Engineer: An arginine in a target loop sits among residues from both antibody chains. The target is a DUF433 domain-containing protein from Halobacteria, and the binder is an antibody Fv.

Target sequence: MSIIRDDDVLGGEPRIDGTRVGVRHVAARVIGGGQSPAQVADQFDVSLAEVYESLSHYYAHIEEMRELEQENEAAFERLRESSLKPKETVQ

Starting design: VH: EVQLVQSGAEVKKPGESLKISCKGSGYSSRSYTIGWVRQMPGKGLEWMGIIKLRSSDTRYSPSFQGQVTISADKSITTAYLQWSSLKASDTAMYYCARVSGPYLLDYWGQGTLVTVSS VL: DIVMTQTPLSSPVTLGQPASISCRSSQSLLEDFGFNELSWLQQRPGQPPRLLIYDVSYRDSGVPDRFSGSGAGTDFTLKISRVEAEDVGVYYCMQGSHFPPTFGGGTKVEIK

Predicted structure:
Amino acid sequence: MSIIRDDDVLGGEPRIDGTRVGVRHVAARVIGGGQSPAQVADQFDVSLAEVYESLSHYYAHIEEMRELEQENEAAFERLRESSLKPKETVQ
Amino acid sequence: EVQLVQSGAEVKKPGESLKISCKGSGYSSRSYTIGWVRQMPGKGLEWMGIIKLRSSDTRYSPSFQGQVTISADKSITTAYLQWSSLKASDTAMYYCARVSGPYLLDYWGQGTLVTVSS
Amino acid sequence: DIVMTQTPLSSPVTLGQPASISCRSSQSLLEDFGFNELSWLQQRPGQPPRLLIYDVSYRDSGVPDRFSGSGAGTDFTLKISRVEAEDVGVYYCMQGSHFPPTFGGGTKVEIK
Repeated sequence: MSIIRDDDVLGGEPRIDGTRVGVRHVAARVIGGGQSPAQVADQFDVSLAEVYESLSHYYAHIEEMRELEQENEAAFERLRESSLKPKETVQ
Repeated sequence: EVQLVQSGAEVKKPGESLKISCKGSGYSSRSYTIGWVRQMPGKGLEWMGIIKLRSSDTRYSPSFQGQVTISADKSITTAYLQWSSLKASDTAMYYCARVSGPYLLDYWGQGTLVTVSS
Repeated sequence: DIVMTQTPLSSPVTLGQPASISCRSSQSLLEDFGFNELSWLQQRPGQPPRLLIYDVSYRDSGVPDRFSGSGAGTDFTLKISRVEAEDVGVYYCMQGSHFPPTFGGGTKVEIK
């Protein structure tokens, strides 16, 4: 219901309906960054229910999510190799 | 489609008060977060602050804290920007924009020109 | 506050030729969340700003594919592969990774 896909938004990534907030964006903050779902709901101005739906979608589609995360990790590692401040991007 | 319609241009004198508006419309039942941006004549863009229309929760850029008041009337999906005492340096174009995620400004109003001169 | 520095300040371009705009942040936009919350706006003469690119590289709906964005960390680029007359205006980068959000100073694209 609240998680949709649209080829013209976020390249078709699953997102919270009515926003440009992707499931992967929510997962990065909660799973990667260790923020509470309530903090993330406040930051993105979405409901707590929508945050939990995003997390549920993340785990239900784990292979797709891992592929997207690997693309981000590759970009982060190239930046780290150029002597920029290193940052772990996922998990 | 989301649309933001701002109130008309204003010509004011220093010391006068002013409240300008930004009315949102569109398909979604989702509550809006609205941001305000100043553009002084011939200059770039400056982020002023945001308001969540549902809660009236506001957050200001430090540069604008105490300089303006951002408020809302969620019953008509309208955000406001107001001054208690205008200065000539407040002469600028003021834009509102819808905020998606924390700070992305994805739909913009047409702007409200505020001119403050003696 | 994060300072966003755009170069060049003005980019006169022959119609049909490419344009490239650089945006550099005073701190890495790759922070605790692993994202670069960087967007590009277009402001045509006499018009409000318009979203072109968000999250570095995603084009907004209706934005022609001649516009592309790239970069990470502190260095970001907007490219127009073939400048058209309608592309005249001022382009701004904006970061949303750190509070408060901040804009670059703008780059004026014009036809010479």

Analyst: That is target Arg20, which forms salt bridges with heavy Asp106 and light Asp60. Residues labelled heavy or light are the binder's, and numbering runs sequentially along each chain. Every structure and binding verdict here comes from computation, not measurement.

Engineer: What happens with heavy serine 100 to lysine, plus light phenylalanine 33 to methionine?

Analyst: The pair is expected to hurt badly. Heavy Ser100, in CDR-H3, lies against target Arg20 and hydrogen-bonds to its backbone, while light Phe33, in CDR-L1, grazes target Ala28. The new design has no reliable placement. Lysine may repel the arginine, but the substitutions' effects cannot be separated.

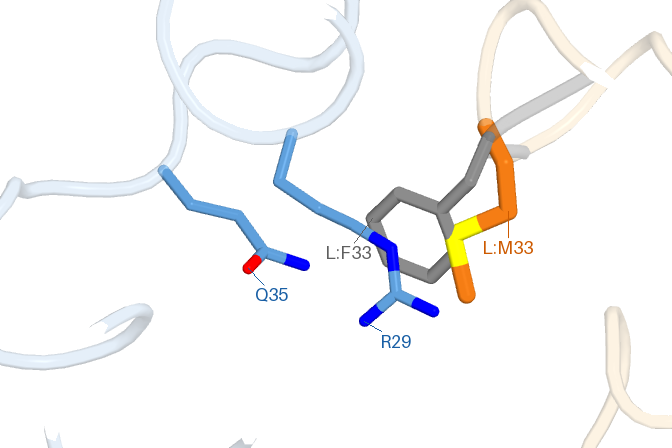
Light phenylalanine 33 to methionine, with the old side chain gray, the new one orange, and target Arg29 and Gln35 blue. Each close-up shows one of several predicted models, with close polar atoms joined by dashes; the text counts only contacts that most of the models share.

Engineer: And heavy serine 100 to leucine?

Analyst: Binding is less likely, by the model. Leucine rests against target Thr19 and Arg20 but gives up the backbone hydrogen bond. Heavy Leu104 also loses contact with that arginine, and heavy Lys52 with target Asp45. A greasy side chain seems ill suited to this polar spot.

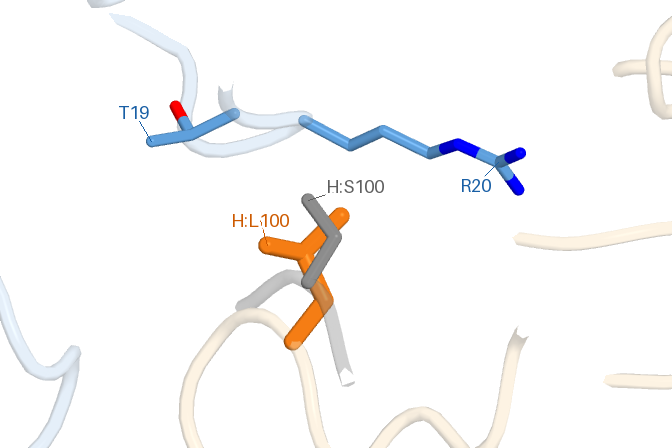
Heavy serine 100 to leucine, with target Thr19 and Arg20.

Engineer: What about heavy tyrosine 107 to phenylalanine?

Analyst: Predicted binding is about the same. With or without its hydroxyl, this CDR-H3 ring only brushes target Arg20. New CDR-L1 contacts with target Ile31, Gly32 and Gly33 bring no evident benefit.

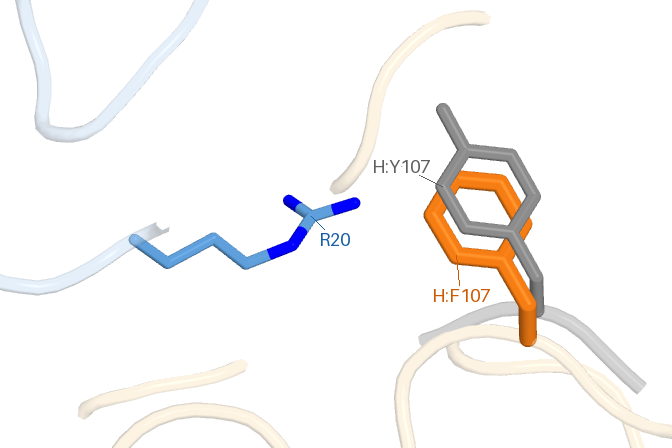
Heavy tyrosine 107 to phenylalanine, with target Arg20.

Engineer: Light tyrosine 54 to tryptophan, together with light tyrosine 58 to asparagine?

Analyst: That design is far less likely to bind, by the model. Both tyrosines lean on target Leu10. Light Tyr54, in the framework, hydrogen-bonds to its backbone, and light Tyr58, in CDR-L2, to target Glu13. No dependable pose remains, and either substitution could be responsible.

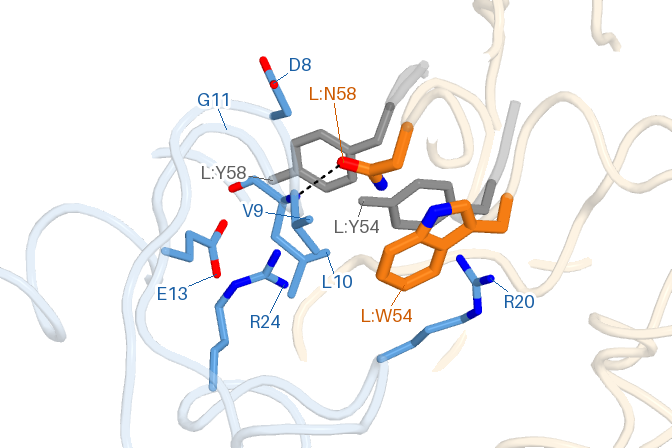
Light tyrosine 54 to tryptophan and tyrosine 58 to asparagine, with target residues including Leu10, Gly11 and Glu13.

Engineer: How about light glutamate 31 to glutamine and light aspartate 60 to glutamine?

Analyst: The pair is expected to make little difference. Light 60 trades its salt bridge with target Arg20 for a hydrogen bond, and light 31, previously without a steady partner, skims target Arg29. That salt bridge may be dispensable, although added CDR-L1 packing could mask a cost.

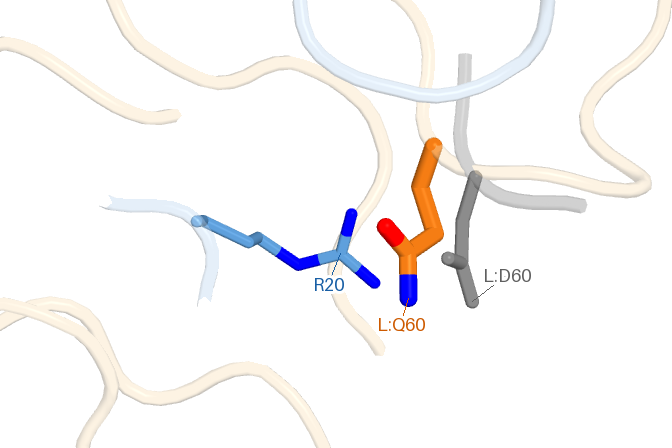
Light aspartate 60 to glutamine, with target Arg20.

Engineer: Light glutamate 31 to tyrosine, with light aspartate 55 to glutamine?

Analyst: The prediction stays level. Light Tyr31 gains packing and a hydrogen bond with target Arg29, while light Gln55 preserves the aspartate's hydrogen bond to target His25. The contacts do not explain why nothing improves.

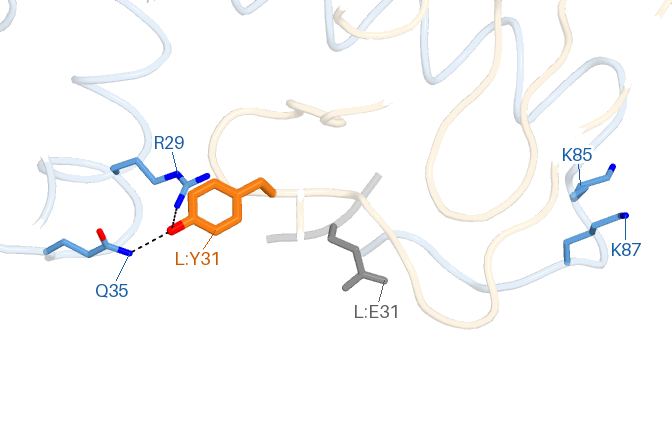
Light glutamate 31 to tyrosine, with target Arg29, Gln35, Lys85 and Lys87.

Engineer: What comes of heavy arginine 98 to serine, plus light aspartate 55 to isoleucine?

Analyst: The design is about as likely to bind, by the model. Serine removes a positive charge near target Arg20, isoleucine forfeits the hydrogen bond to target His25, and the binder shifts position. A gain and a loss may cancel.

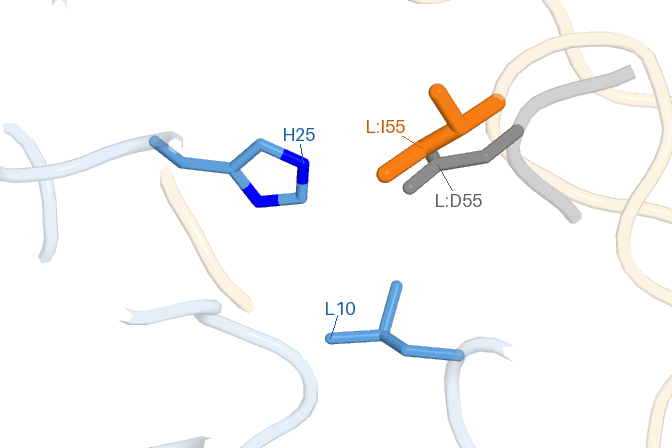
Light aspartate 55 to isoleucine, with target Leu10 and His25.

Engineer: And heavy lysine 52 to histidine, in CDR-H2?

Analyst: It is expected to hurt. Lysine makes a salt bridge with target Asp42, hydrogen-bonds to its backbone and lies against target Asp45. Histidine hardly reaches either, probably because it is shorter and mostly uncharged.

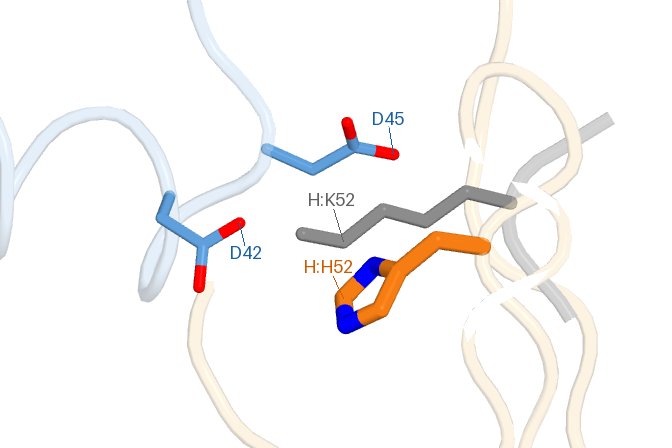
Heavy lysine 52 to histidine, with target Asp42 and Asp45.

Engineer: What about heavy serine 100 to arginine?

Analyst: By the model, binding becomes far less likely. Serine holds the backbone of target Arg20, whereas this design cannot be placed reliably. Crowding and charge repulsion are plausible causes, consistent with the lysine design.

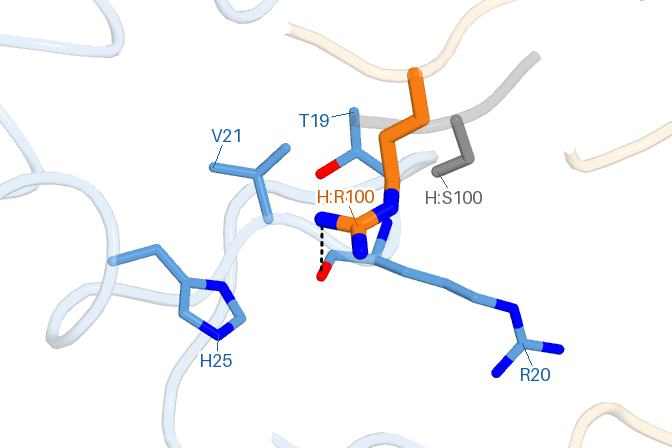
Heavy serine 100 to arginine, with target Thr19, Arg20, Val21 and His25.

Engineer: Heavy threonine 33 to histidine, in CDR-H1?

Analyst: This substitution is expected to hurt. Threonine hydrogen-bonds to target Asp45, while histidine merely rests against it. Heavy Lys52 also loses its hydrogen bond to the backbone of target Asp42, suggesting that the ring disturbs its neighbours. The starting design remains the running best.

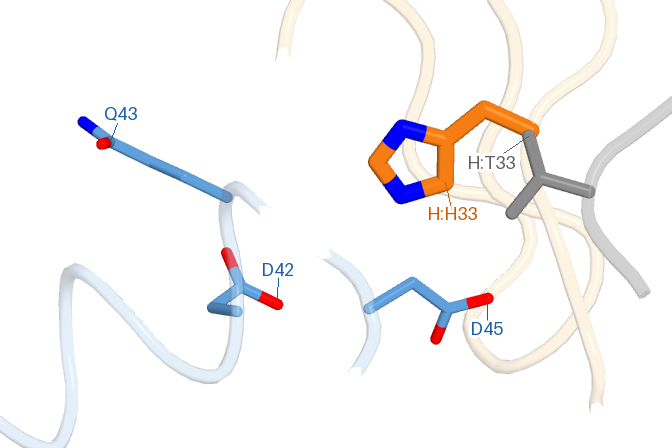
Heavy threonine 33 to histidine, with target Asp42, Gln43 and Asp45.

Engineer: And heavy serine 100 to aspartate?

Analyst: It is expected to help, and the design becomes the running best. Aspartate keeps the hydrogen bond to the backbone of target Arg20 and adds contact with target Thr19, though some packing elsewhere is lost. Unlike leucine, lysine or arginine, it offers a short acidic side chain, which probably suits the positive charge nearby.

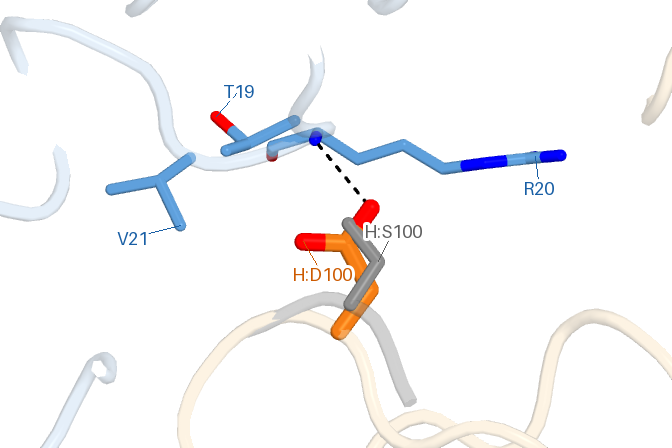
Heavy serine 100 to aspartate, with target Thr19, Arg20 and Val21.

Engineer: On that background, light phenylalanine 33 to tryptophan and light tyrosine 54 to aspartate?

Analyst: The model makes this design far less likely to bind, so neither is kept. Where phenylalanine grazes target Ala28, tryptophan spreads across a patch including target Ala27, Ile31 and Tyr58. Light Asp54 gains a salt bridge with target Arg20 but loses tyrosine's packing and backbone hydrogen bond at target Leu10. That loss may outweigh the gains, though neither substitution is isolated.

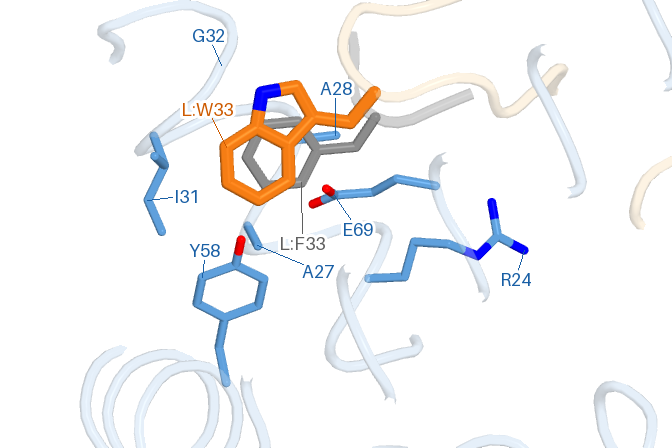
Light phenylalanine 33 to tryptophan, with target residues including Ala27, Ala28, Ile31 and Tyr58.

Engineer: What about light tyrosine 54 to arginine alone?

Analyst: It is expected to hurt greatly, leaving the running best unchanged. Tyrosine touches both target Leu10 and Arg20, and arginine yields no trustworthy pose. Repulsion may contribute, but designs with tryptophan or aspartate here also fare poorly, which points to tyrosine's particular fit.

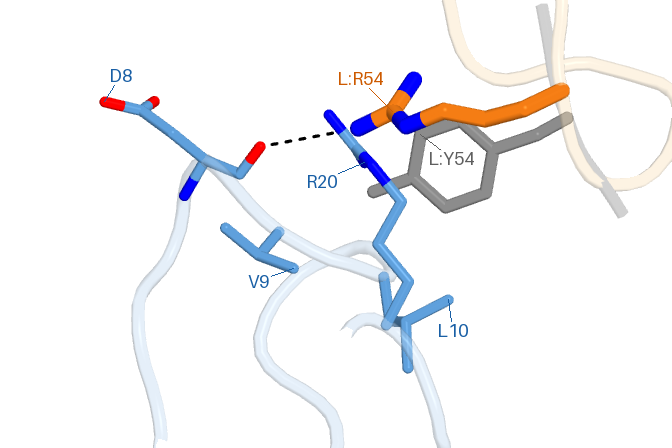
Light tyrosine 54 to arginine, with target Asp8, Val9, Leu10 and Arg20.

Engineer: Heavy proline 102 to asparagine, in CDR-H3?

Analyst: Binding is more likely, by the model, and the substitution joins the running best. Proline sits against target Phe44, and asparagine keeps that contact while reaching target Gln43. Its amide plausibly suits this polar neighbour.

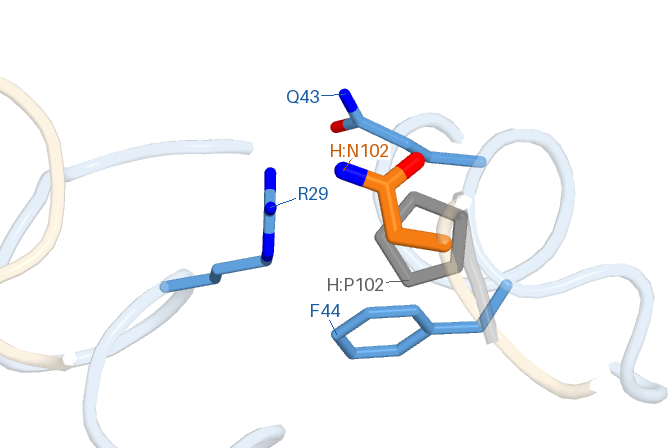
Heavy proline 102 to asparagine, with target Arg29, Gln43 and Phe44.

Engineer: And light aspartate 32 to phenylalanine, with light phenylalanine 35 to valine?

Analyst: Together they are expected to help, and both are kept. Aspartate only skims target Gly33, whereas phenylalanine covers target Ala28, Gly32 and Gly33. Valine retains contact with target His25 and Ala28 and adds target Arg24, to which the backbone of light Phe33 now hydrogen-bonds. The helix's small residues may offer a flat bed for a ring, but the credit belongs to the pair.

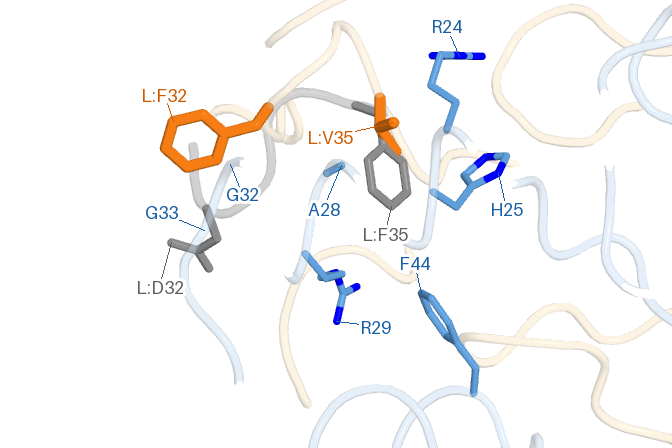
Light aspartate 32 to phenylalanine and phenylalanine 35 to valine, with target residues including Arg24, His25, Ala28, Gly32 and Gly33.

Engineer: Which design is best overall?

Analyst: The one carrying heavy Asp100 and Asn102 with light Phe32 and Val35. By the model, it is far more likely to bind than the start, and its interface is confidently predicted.

Its sequence: VH: EVQLVQSGAEVKKPGESLKISCKGSGYSSRSYTIGWVRQMPGKGLEWMGIIKLRSSDTRYSPSFQGQVTISADKSITTAYLQWSSLKASDTAMYYCARVDGNYLLDYWGQGTLVTVSS VL: DIVMTQTPLSSPVTLGQPASISCRSSQSLLEFFGVNELSWLQQRPGQPPRLLIYDVSYRDSGVPDRFSGSGAGTDFTLKISRVEAEDVGVYYCMQGSHFPPTFGGGTKVEIK

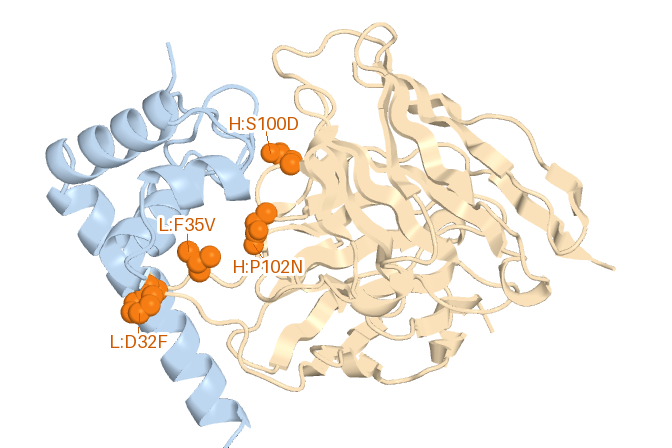
The whole final complex, with the target pale blue, the binder pale orange and the substituted side chains as orange spheres.

Engineer: So what does this target want from a binder?

Analyst: The predictions favor acidic partners around target Arg20. In the final complex, heavy Asp100 forms a salt bridge with it, alongside heavy Asp106 and light Asp60. They favor an amide at heavy 102, which now hydrogen-bonds to target Gln43, and heavy Lys52 and Thr33 facing target Asp42 and Asp45. Light Tyr54 and Tyr58 suit the loop around target Leu10, and hydrophobic light Phe32 and Val35 together suit the helix around target Ala28.

They argue against positive or bulky greasy side chains at heavy 100, histidine at heavy 33 or 52, and giving up light Tyr54, even in a design that gains contacts elsewhere.